Side-chain replacements in a nanobody designed against a TfoX-like protein

The target is a TfoX-like protein from Solirubrobacter.

Target sequence: MAYDERVAERVRELIAVRPDVVEKRMFGGLGWMLRGNMAVGAMSTGGLLVRVEPEEVEALIREPHVGTFGREGSKPMKGFVVVEPDGLSEAEFADWVDRGCDRALSLPAK

Starting nanobody, numbered sequentially along the chain: QVQLVESGGGLVQPGGSLRLSCAASGFPVSSRVISWVRQAPGEGFEWVSSIFTDGSTDDGDSAKGRFTTSRDDAKNTLYLQMSNLQPEDTGVYYCATDVKTSKFDVRLSWGQGTQVTVSS

The predicted pose of the binder on its target:
């Protein structure tokens, strides 16, 4: 209800093999944390929030079904993109989840 | 444009009650999931509760049994009724929603917040 339940279930299936994942509700959505860093999130608007390298955002938003994330009225937040899952194959969705997880694991633990 | 304005905060003694308001403009409050979040001094944001488009609610651990989120669609306003307040509830309270600003772009919209101080 606070997030797209089908998107969340797809993430859970993919992320189940990873140790020490913490699922956390926030902002009416659902986030998956690795070592205290958000890797991916299921947003209430139906999108998949994905943590990425800040320098990658400009290139990634040129891809189909990828958009920016941030606070309204501000420049887009570096380090995150939103991916519309309806335009993705199962393999593409899995790749986005893995990208977010790998990026979160590359950060210092919190 | 999407705007959210919080009000109703103040100074209250432990055990007291407050009712916060979140006046929305630019969208019907019934058309989106809207959440209450809070931030204590020097800390990160904590999710308090959410109200869904169908009017159902979901509460964070800090809110269960003490806070009630409700919505008045005619006034386009969200409420947080807080009871049995404790010093740990001190902070700035915001209402927030996700908005699509294009087919793919998503933004968080917050108000300026309203201060709640619980002190003996």
């Amino acid at each position: 209800m606070a997030y797209d339940e089908r998107v969340a279930e797809r993430v859970r299936e993919l992320i189940a093999v990873r140790p020490d994942v913490v699922e956390k509700r926030m902002f009416g959505g659902l986030g998956w944390m690795l070592r205290g860093n958000m890797a991916v999130g299921a947003m209430s608007t139906g999108g998949l929030l994905v943590r990425v390298e800040p320098e990658e955002v400009e290139a990634l938003i040129r891809e189909p079904h990828v958009g920016t994330f941030g606070r309204e009225g501000s420049k887009p937040m570096k380090g995150f993109v939103v991916v519309e899952p309806d335009g993705l194959s199962e393999a593409e969705f899995a790749d986005w989840v893995d990208r977010g997880c790998d990026r979160a694991l590359s950060l210092p633990a919190k | 444009q999407v705007q959210l304005v919080e009000s109703g905060g103040g100074l209250v003694q432990p055990g007291g009650s407050l009712r916060l308001s979140c006046a929305a403009s630019g969208f019907p409050v019934s058309s989106r999931v809207i959440s209450w979040v809070r931030q204590a001094p020097g800390e990160g944001f904590e999710w308090v509760s959410s109200i869904f488009t169908d009017g159902s609610t979901d509460d964070g651990d800090s809110a269960k049994g003490r806070f009630t989120t409700s919505r008045d669609d005619a006034k386009n306003t969200l409420y947080l009724q807080m009871s049995n307040l404790q010093p740990e509830d001190t902070g700035v309270y915001y209402c927030a929603t996700d908005v699509k600003t294009s087919k793919f772009d998503v933004r968080l919209s917050w108000g300026q917040g309203t201060q709640v101080t619980v002190s003996s």

All structures and binding effects described here are computed predictions that await testing in the laboratory.

L108P, in the nanobody's CDR3, is predicted to be deleterious. Leu108 rests on target Phe69 and forms main-chain hydrogen bonds with target Gly70 and Glu72. The mutant cannot be placed reliably on the target, but proline lacks an amide hydrogen and probably interrupts this backbone pairing. The starting sequence remains the working design.

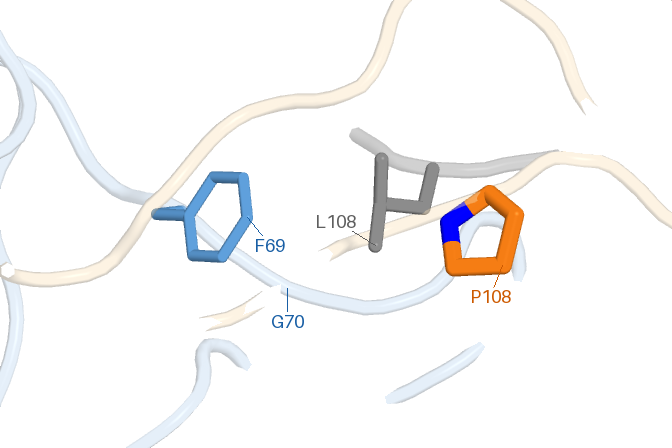
L108P overlaid on the earlier pose, with the old side chain gray, the new one orange, and target Phe69 and Gly70 blue. Dashes in these pictures mark polar contacts in a single prediction; a bond that most other predictions lack is treated as absent in the text.

F52L + F104R is predicted to be strongly beneficial and becomes the working design. In CDR3, Phe104 lies against target His65, Val66 and Glu84. Arg104 keeps the first two contacts, forms a salt bridge with Glu84 and hydrogen-bonds to the target backbone at Pro64, Gly67 and Thr68. In CDR2, residue 52 trades target Met1 and Ala2 for Arg25. The pose also shifts, bringing binder Ser35 to the backbone of target Phe27. A cation plausibly suits the acidic neighbor better than a phenyl ring does, but neither replacement can be credited alone.

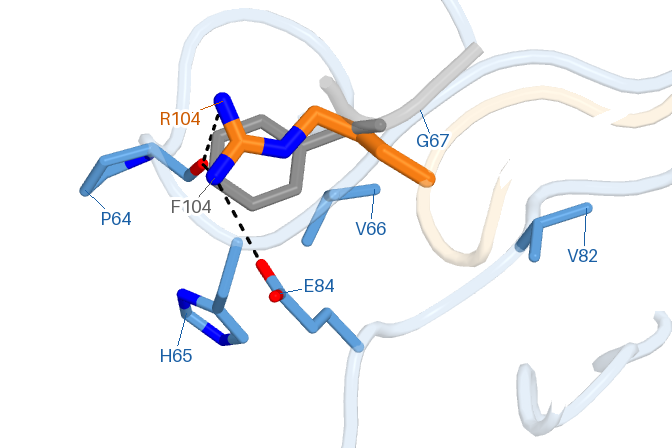
F104R with target Pro64, His65, Val66 and Glu84.

S102T + V106A, both in CDR3, is predicted to be deleterious and is dropped. Residue 102 keeps its backbone hydrogen bond to target Thr45. Ala106 retains valine's main-chain pairing and its contacts with target Met43 and Phe69, but no longer reaches Val82, suggesting an underfilled hydrophobic patch.

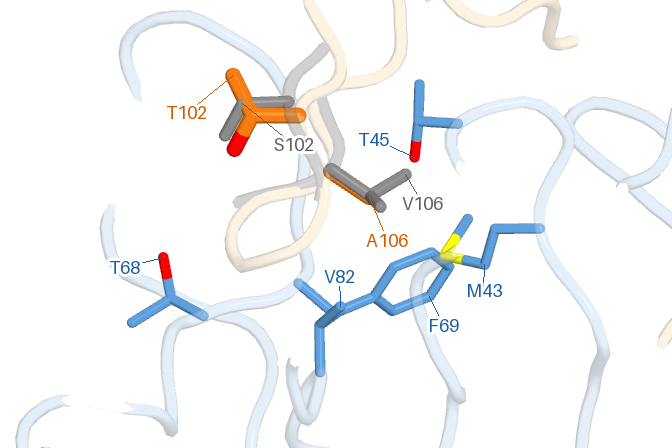
V106A and S102T with target Met43, Thr45, Phe69 and Val82.

A strongly deleterious effect is predicted for S35V + S50Q. Ser35 in CDR1 and Ser50 in CDR2 hydrogen-bond to the target backbone at Phe27 and Arg25, respectively. Valine removes a hydroxyl and glutamine needs more room, so either might disturb this close approach, although the mutant yields no dependable model to inspect.

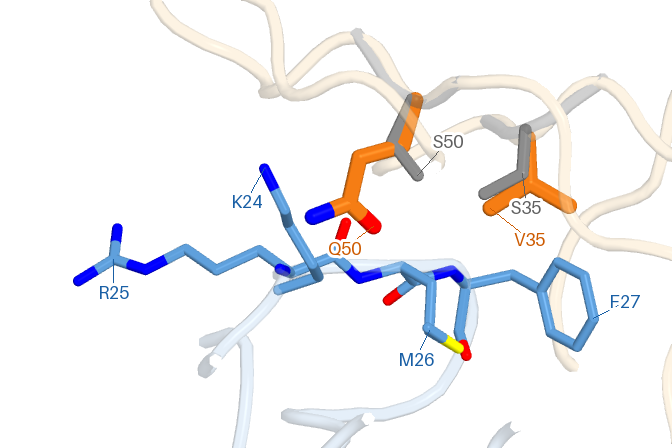
S50Q and S35V overlaid on the earlier pose, beside target Lys24 through Phe27.

R104L + R107H is also predicted to be strongly deleterious. In the working design, Arg104 pairs with target Glu84, while Arg107 hydrogen-bonds to target Thr68 and touches Glu72. The mutant's binding mode is uncertain. Removing two long cations from CDR3 probably makes it a poorer match for these polar and acidic residues.

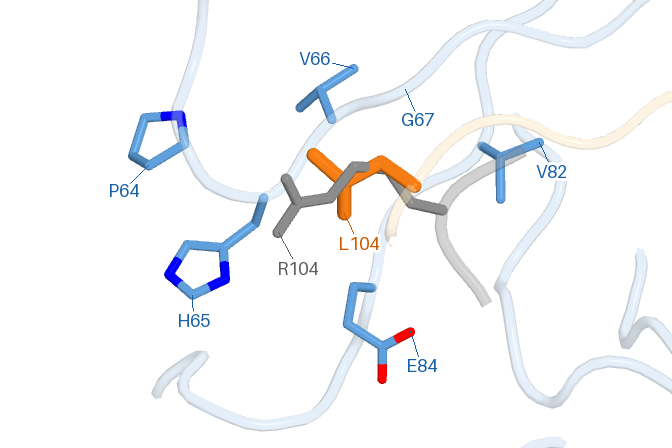
R104L with target Pro64, His65, Val66 and Glu84.

D98E, in CDR3, is predicted to be beneficial and is carried forward. Asp98 hydrogen-bonds to the backbone of target Gly28, whereas Glu98 lies along target Met43, Ser44 and Thr45, bonding to both backbone and side chain of the latter two. The extra methylene appears to bring the carboxylate within reach of this cluster of donors. The pose shifts as well, and target Phe27 loses binder Ser35 while gaining framework Phe45.

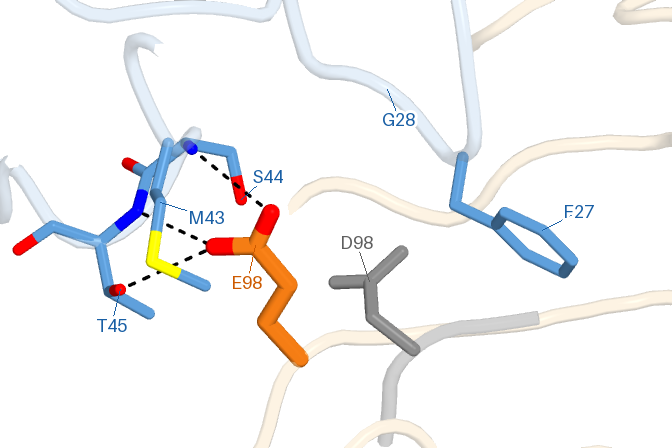
D98E with target Gly28, Met43, Ser44 and Thr45.

D58E + S102G is predicted to be beneficial, and both replacements enter the working design. Glu58 in CDR2 preserves aspartate's salt bridge with target Arg25, and adds contact with Met1 and a hydrogen bond to the Ala2 backbone. Binder residue 102 has no persistent target contact before or after. The longer acid is the more visible explanation, though glycine could contribute through loop conformation.

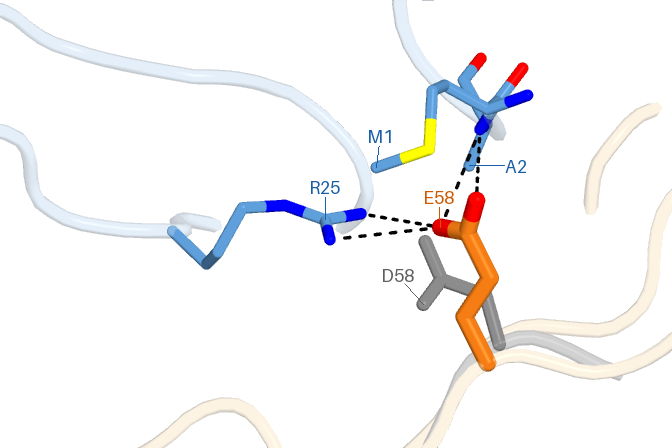
D58E with target Met1, Ala2 and Arg25.

K100R is predicted to be neutral, so Lys100 stays in CDR3. Both side chains touch target Thr45, and arginine adds a hydrogen bond to its backbone and a salt bridge with target Glu84. The contacts do not explain why these additions bring no advantage.

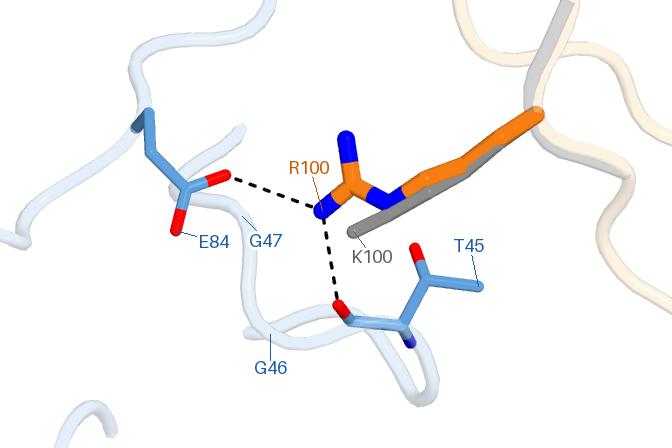
K100R with target Thr45, Gly46, Gly47 and Glu84.

The prediction for L52I is likewise neutral, and leucine is retained. In the current pose Leu52 sits against target Met1 and Ala2, as does isoleucine. This contact seems indifferent to where the aliphatic side chain branches.

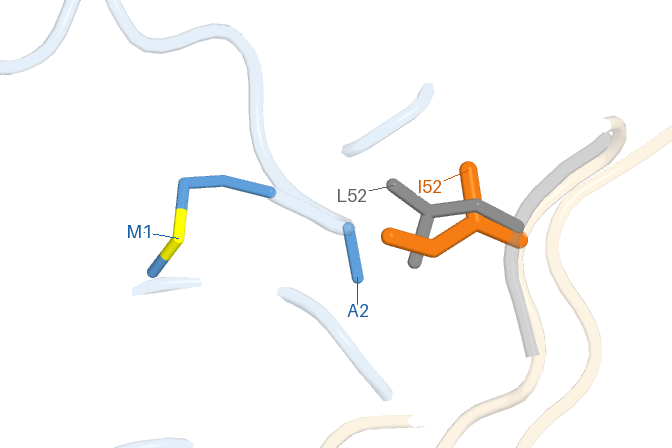
L52I with target Met1 and Ala2.

S35Q is predicted to be deleterious. Binder Ser35 now hydrogen-bonds to the backbone of target Gly28. Glutamine keeps that bond, adds one to the backbone of target Phe27 and leans against that residue. The contacts alone do not account for the loss, but the site may accommodate a larger side chain poorly.

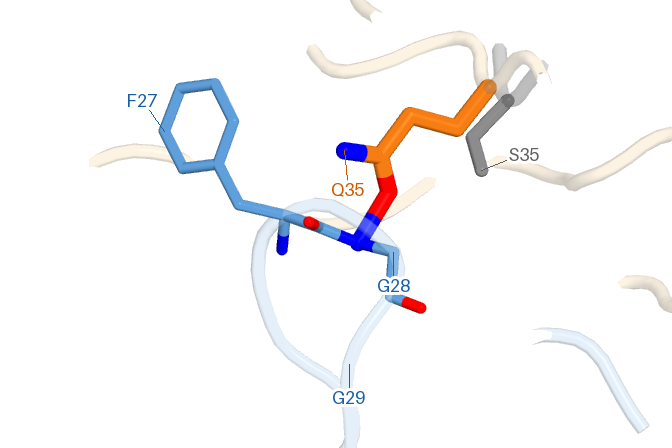
S35Q with target Phe27, Gly28 and Gly29.

For D105N + V106H, the predicted effect is deleterious. Asn105 preserves aspartate's hydrogen bonds to target Thr68. His106 keeps valine's contacts with target Met43 and Val82 and adds hydrogen bonds to Thr45 and Glu84, but binder Glu98 loses its hold on Thr45. Histidine may be competing with a more useful interaction, and the lost charge at binder position 105 may also matter.

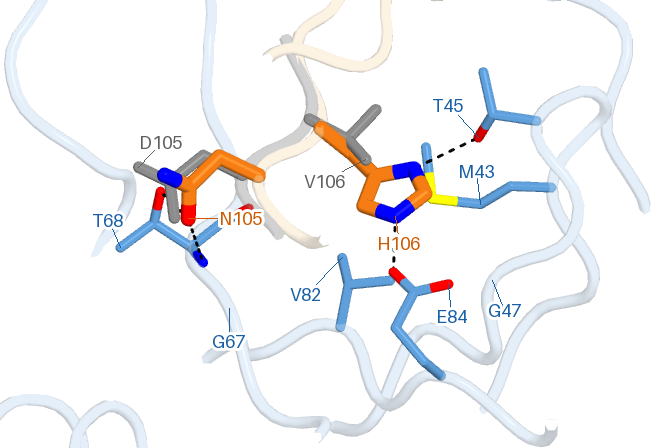
V106H and D105N with target Met43, Thr45, Thr68, Val82 and Glu84.

D105H + R107Y is predicted to be deleterious. His105 still hydrogen-bonds to target Thr68. Tyr107, however, gives up arginine's bonds to Thr68 and its contacts with target Gly70 and Arg71, keeping only Glu72. This points toward binder position 107, although the pair does not separate the two effects.

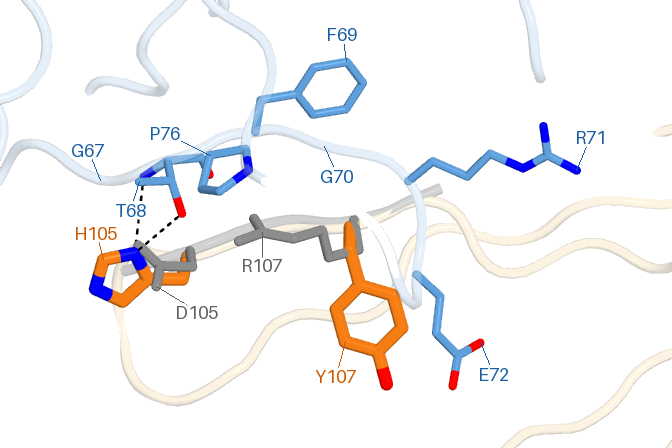
R107Y and D105H with target Gly67, Thr68, Gly70, Arg71 and Glu72.

On its own, R107E is predicted to be deleterious. Glutamate still lies along target Gly70, Arg71 and Glu72, but the hydrogen bonds to Thr68 disappear. Their loss, together with a negative charge placed beside target Glu72, is the likely cost.

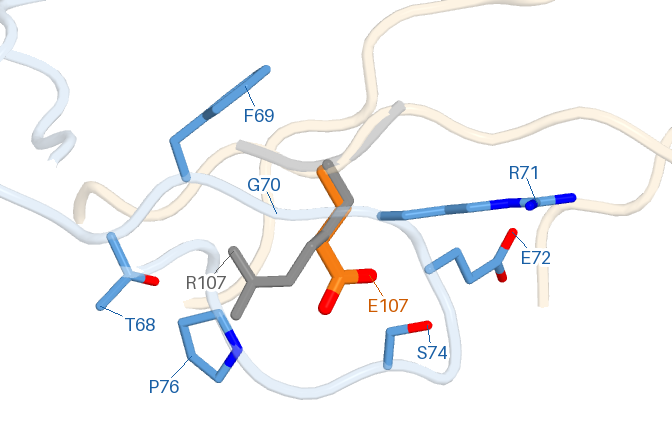
R107E with target Thr68, Gly70, Arg71 and Glu72.

E98L is predicted to be strongly deleterious. Leucine touches target Gly28 and Met43 but cannot reproduce glutamate's hydrogen bonds to Ser44 and Thr45. Binder Ser35 also loses its bond to target Gly28, and binder Leu108 leaves target Phe69. Taken with D98E, this suggests that position 98 needs both reach and hydrogen-bond acceptors.

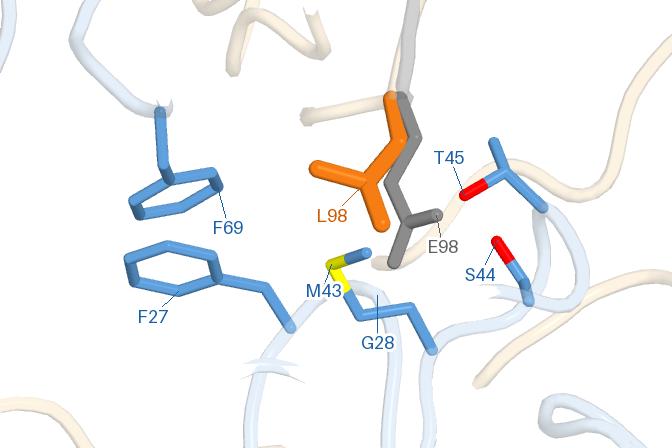
E98L with target Gly28, Met43, Ser44 and Thr45.

The S35H + L108W mutant is predicted to be strongly deleterious. His35 touches target Gly28 without serine's hydrogen bond. Trp108 keeps leucine's backbone pairing and its contacts with target Phe27 and Phe69, gaining no new partner, while binder Glu98 disengages from target Thr45. Added bulk at either site may disturb the neighboring polar network.

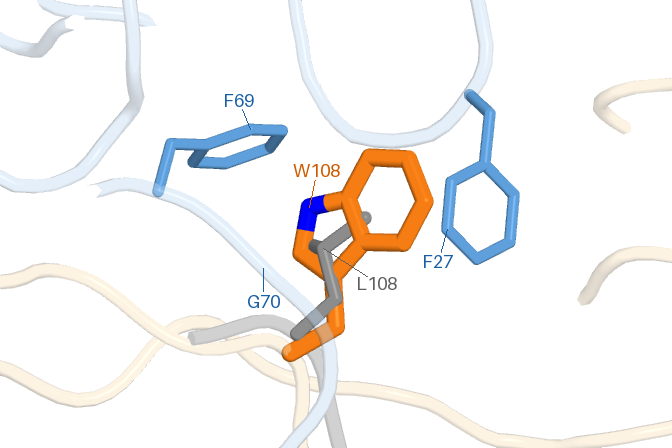
L108W with target Phe27, Phe69 and Gly70.

In CDR2, L52Y + E58I is predicted to be strongly deleterious. Tyr52 stays against target Met1 and Ala2 and gains a hydrogen bond to the Ala2 backbone. Ile58 still touches target Arg25 but loses the salt bridge and both N-terminal partners. The missing carboxylate is a plausible cause, though a penalty from tyrosine cannot be excluded.

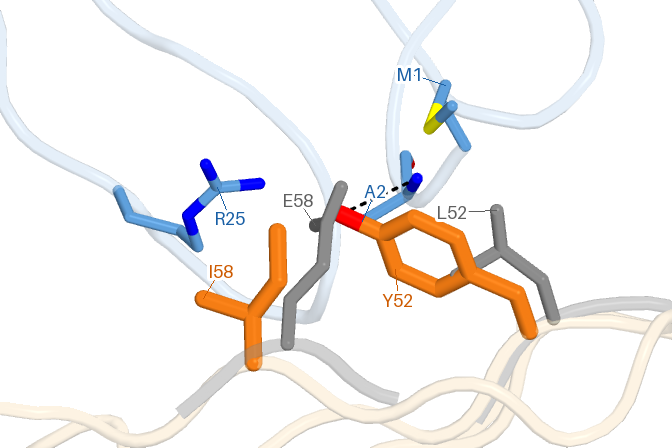
L52Y and E58I with target Met1, Ala2 and Arg25.

L52G + V106W is predicted to be deleterious. Gly52 forfeits leucine's contacts with target Met1 and Ala2. Trp106 keeps valine's partners and extends to target Gly67 and Glu84. Nearby, binder Arg107 gains target Ser74 and Pro76, but binder Lys100 leaves target Thr45 and binder Asp105 loses its bond to the target Thr68 backbone. The result could reflect lost packing in CDR2, crowding in CDR3, or both.

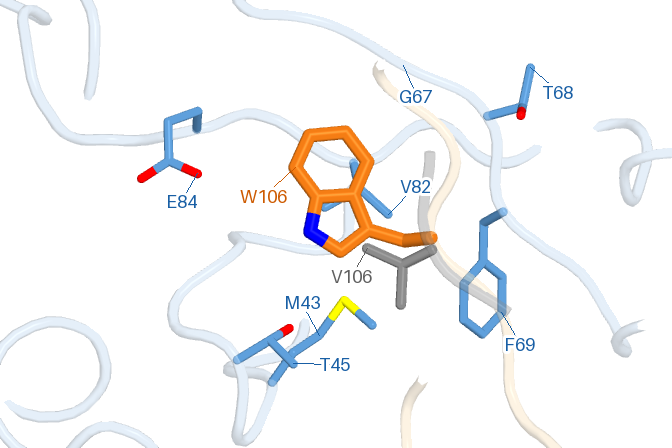
V106W with target Met43, Gly67, Val82 and Glu84.

The best design overall carries F52L + D58E + D98E + S102G + F104R. Together these replacements are predicted to be strongly beneficial relative to the start, and the interface is modelled with confidence.

Final sequence: QVQLVESGGGLVQPGGSLRLSCAASGFPVSSRVISWVRQAPGEGFEWVSSILTDGSTEDGDSAKGRFTTSRDDAKNTLYLQMSNLQPEDTGVYYCATEVKTGKRDVRLSWGQGTQVTVSS

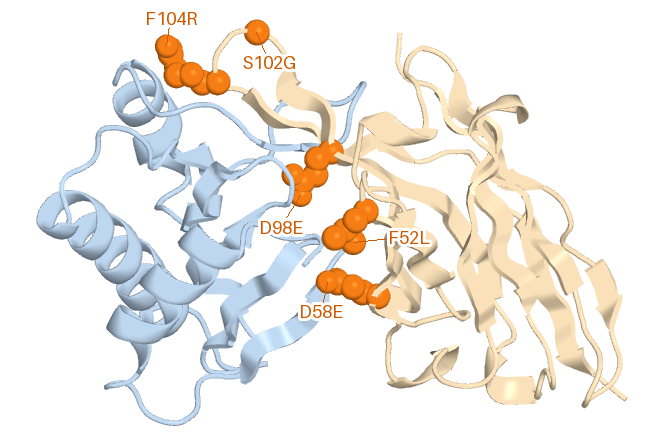
The final complex, with the target pale blue, the binder pale orange and the side chains that differ from the start as orange spheres.

Against this target, the predictions favor a CDR3 that pairs its backbone with target Thr68, Gly70 and Glu72 through binder positions 106 and 108. Medium-sized aliphatic side chains suit both, with Val106 on target Met43 and Val82, and Leu108 on target Phe27 and Phe69. Binder Val37, Phe45, Ala96 and Trp110 also surround Phe27, although none is varied here. Around this core, the preferred polar residues are Glu98 for target Ser44 and Thr45, and Arg107 for target Thr68, each supported by single replacements. Paired replacements support Arg104 along target Pro64 to Val66, Asp105 at target Thr68, and Glu58 between target Arg25 and the N-terminus. The Arg104 salt bridge is absent from the final model, so its value may lie in its other contacts. Binder position 35 does best with a small serine, while 52 accepts leucine or isoleucine and 100 accepts lysine or arginine.

The predictions disfavor proline at binder position 108, charge reversal at 107, leucine at 98 and a larger residue at 35. Less directly, they argue against removing the acid at 58, shrinking or enlarging 106, and adding bulk at 108. Extra contacts alone are a poor guide, since several mutants add hydrogen bonds with no gain in predicted binding.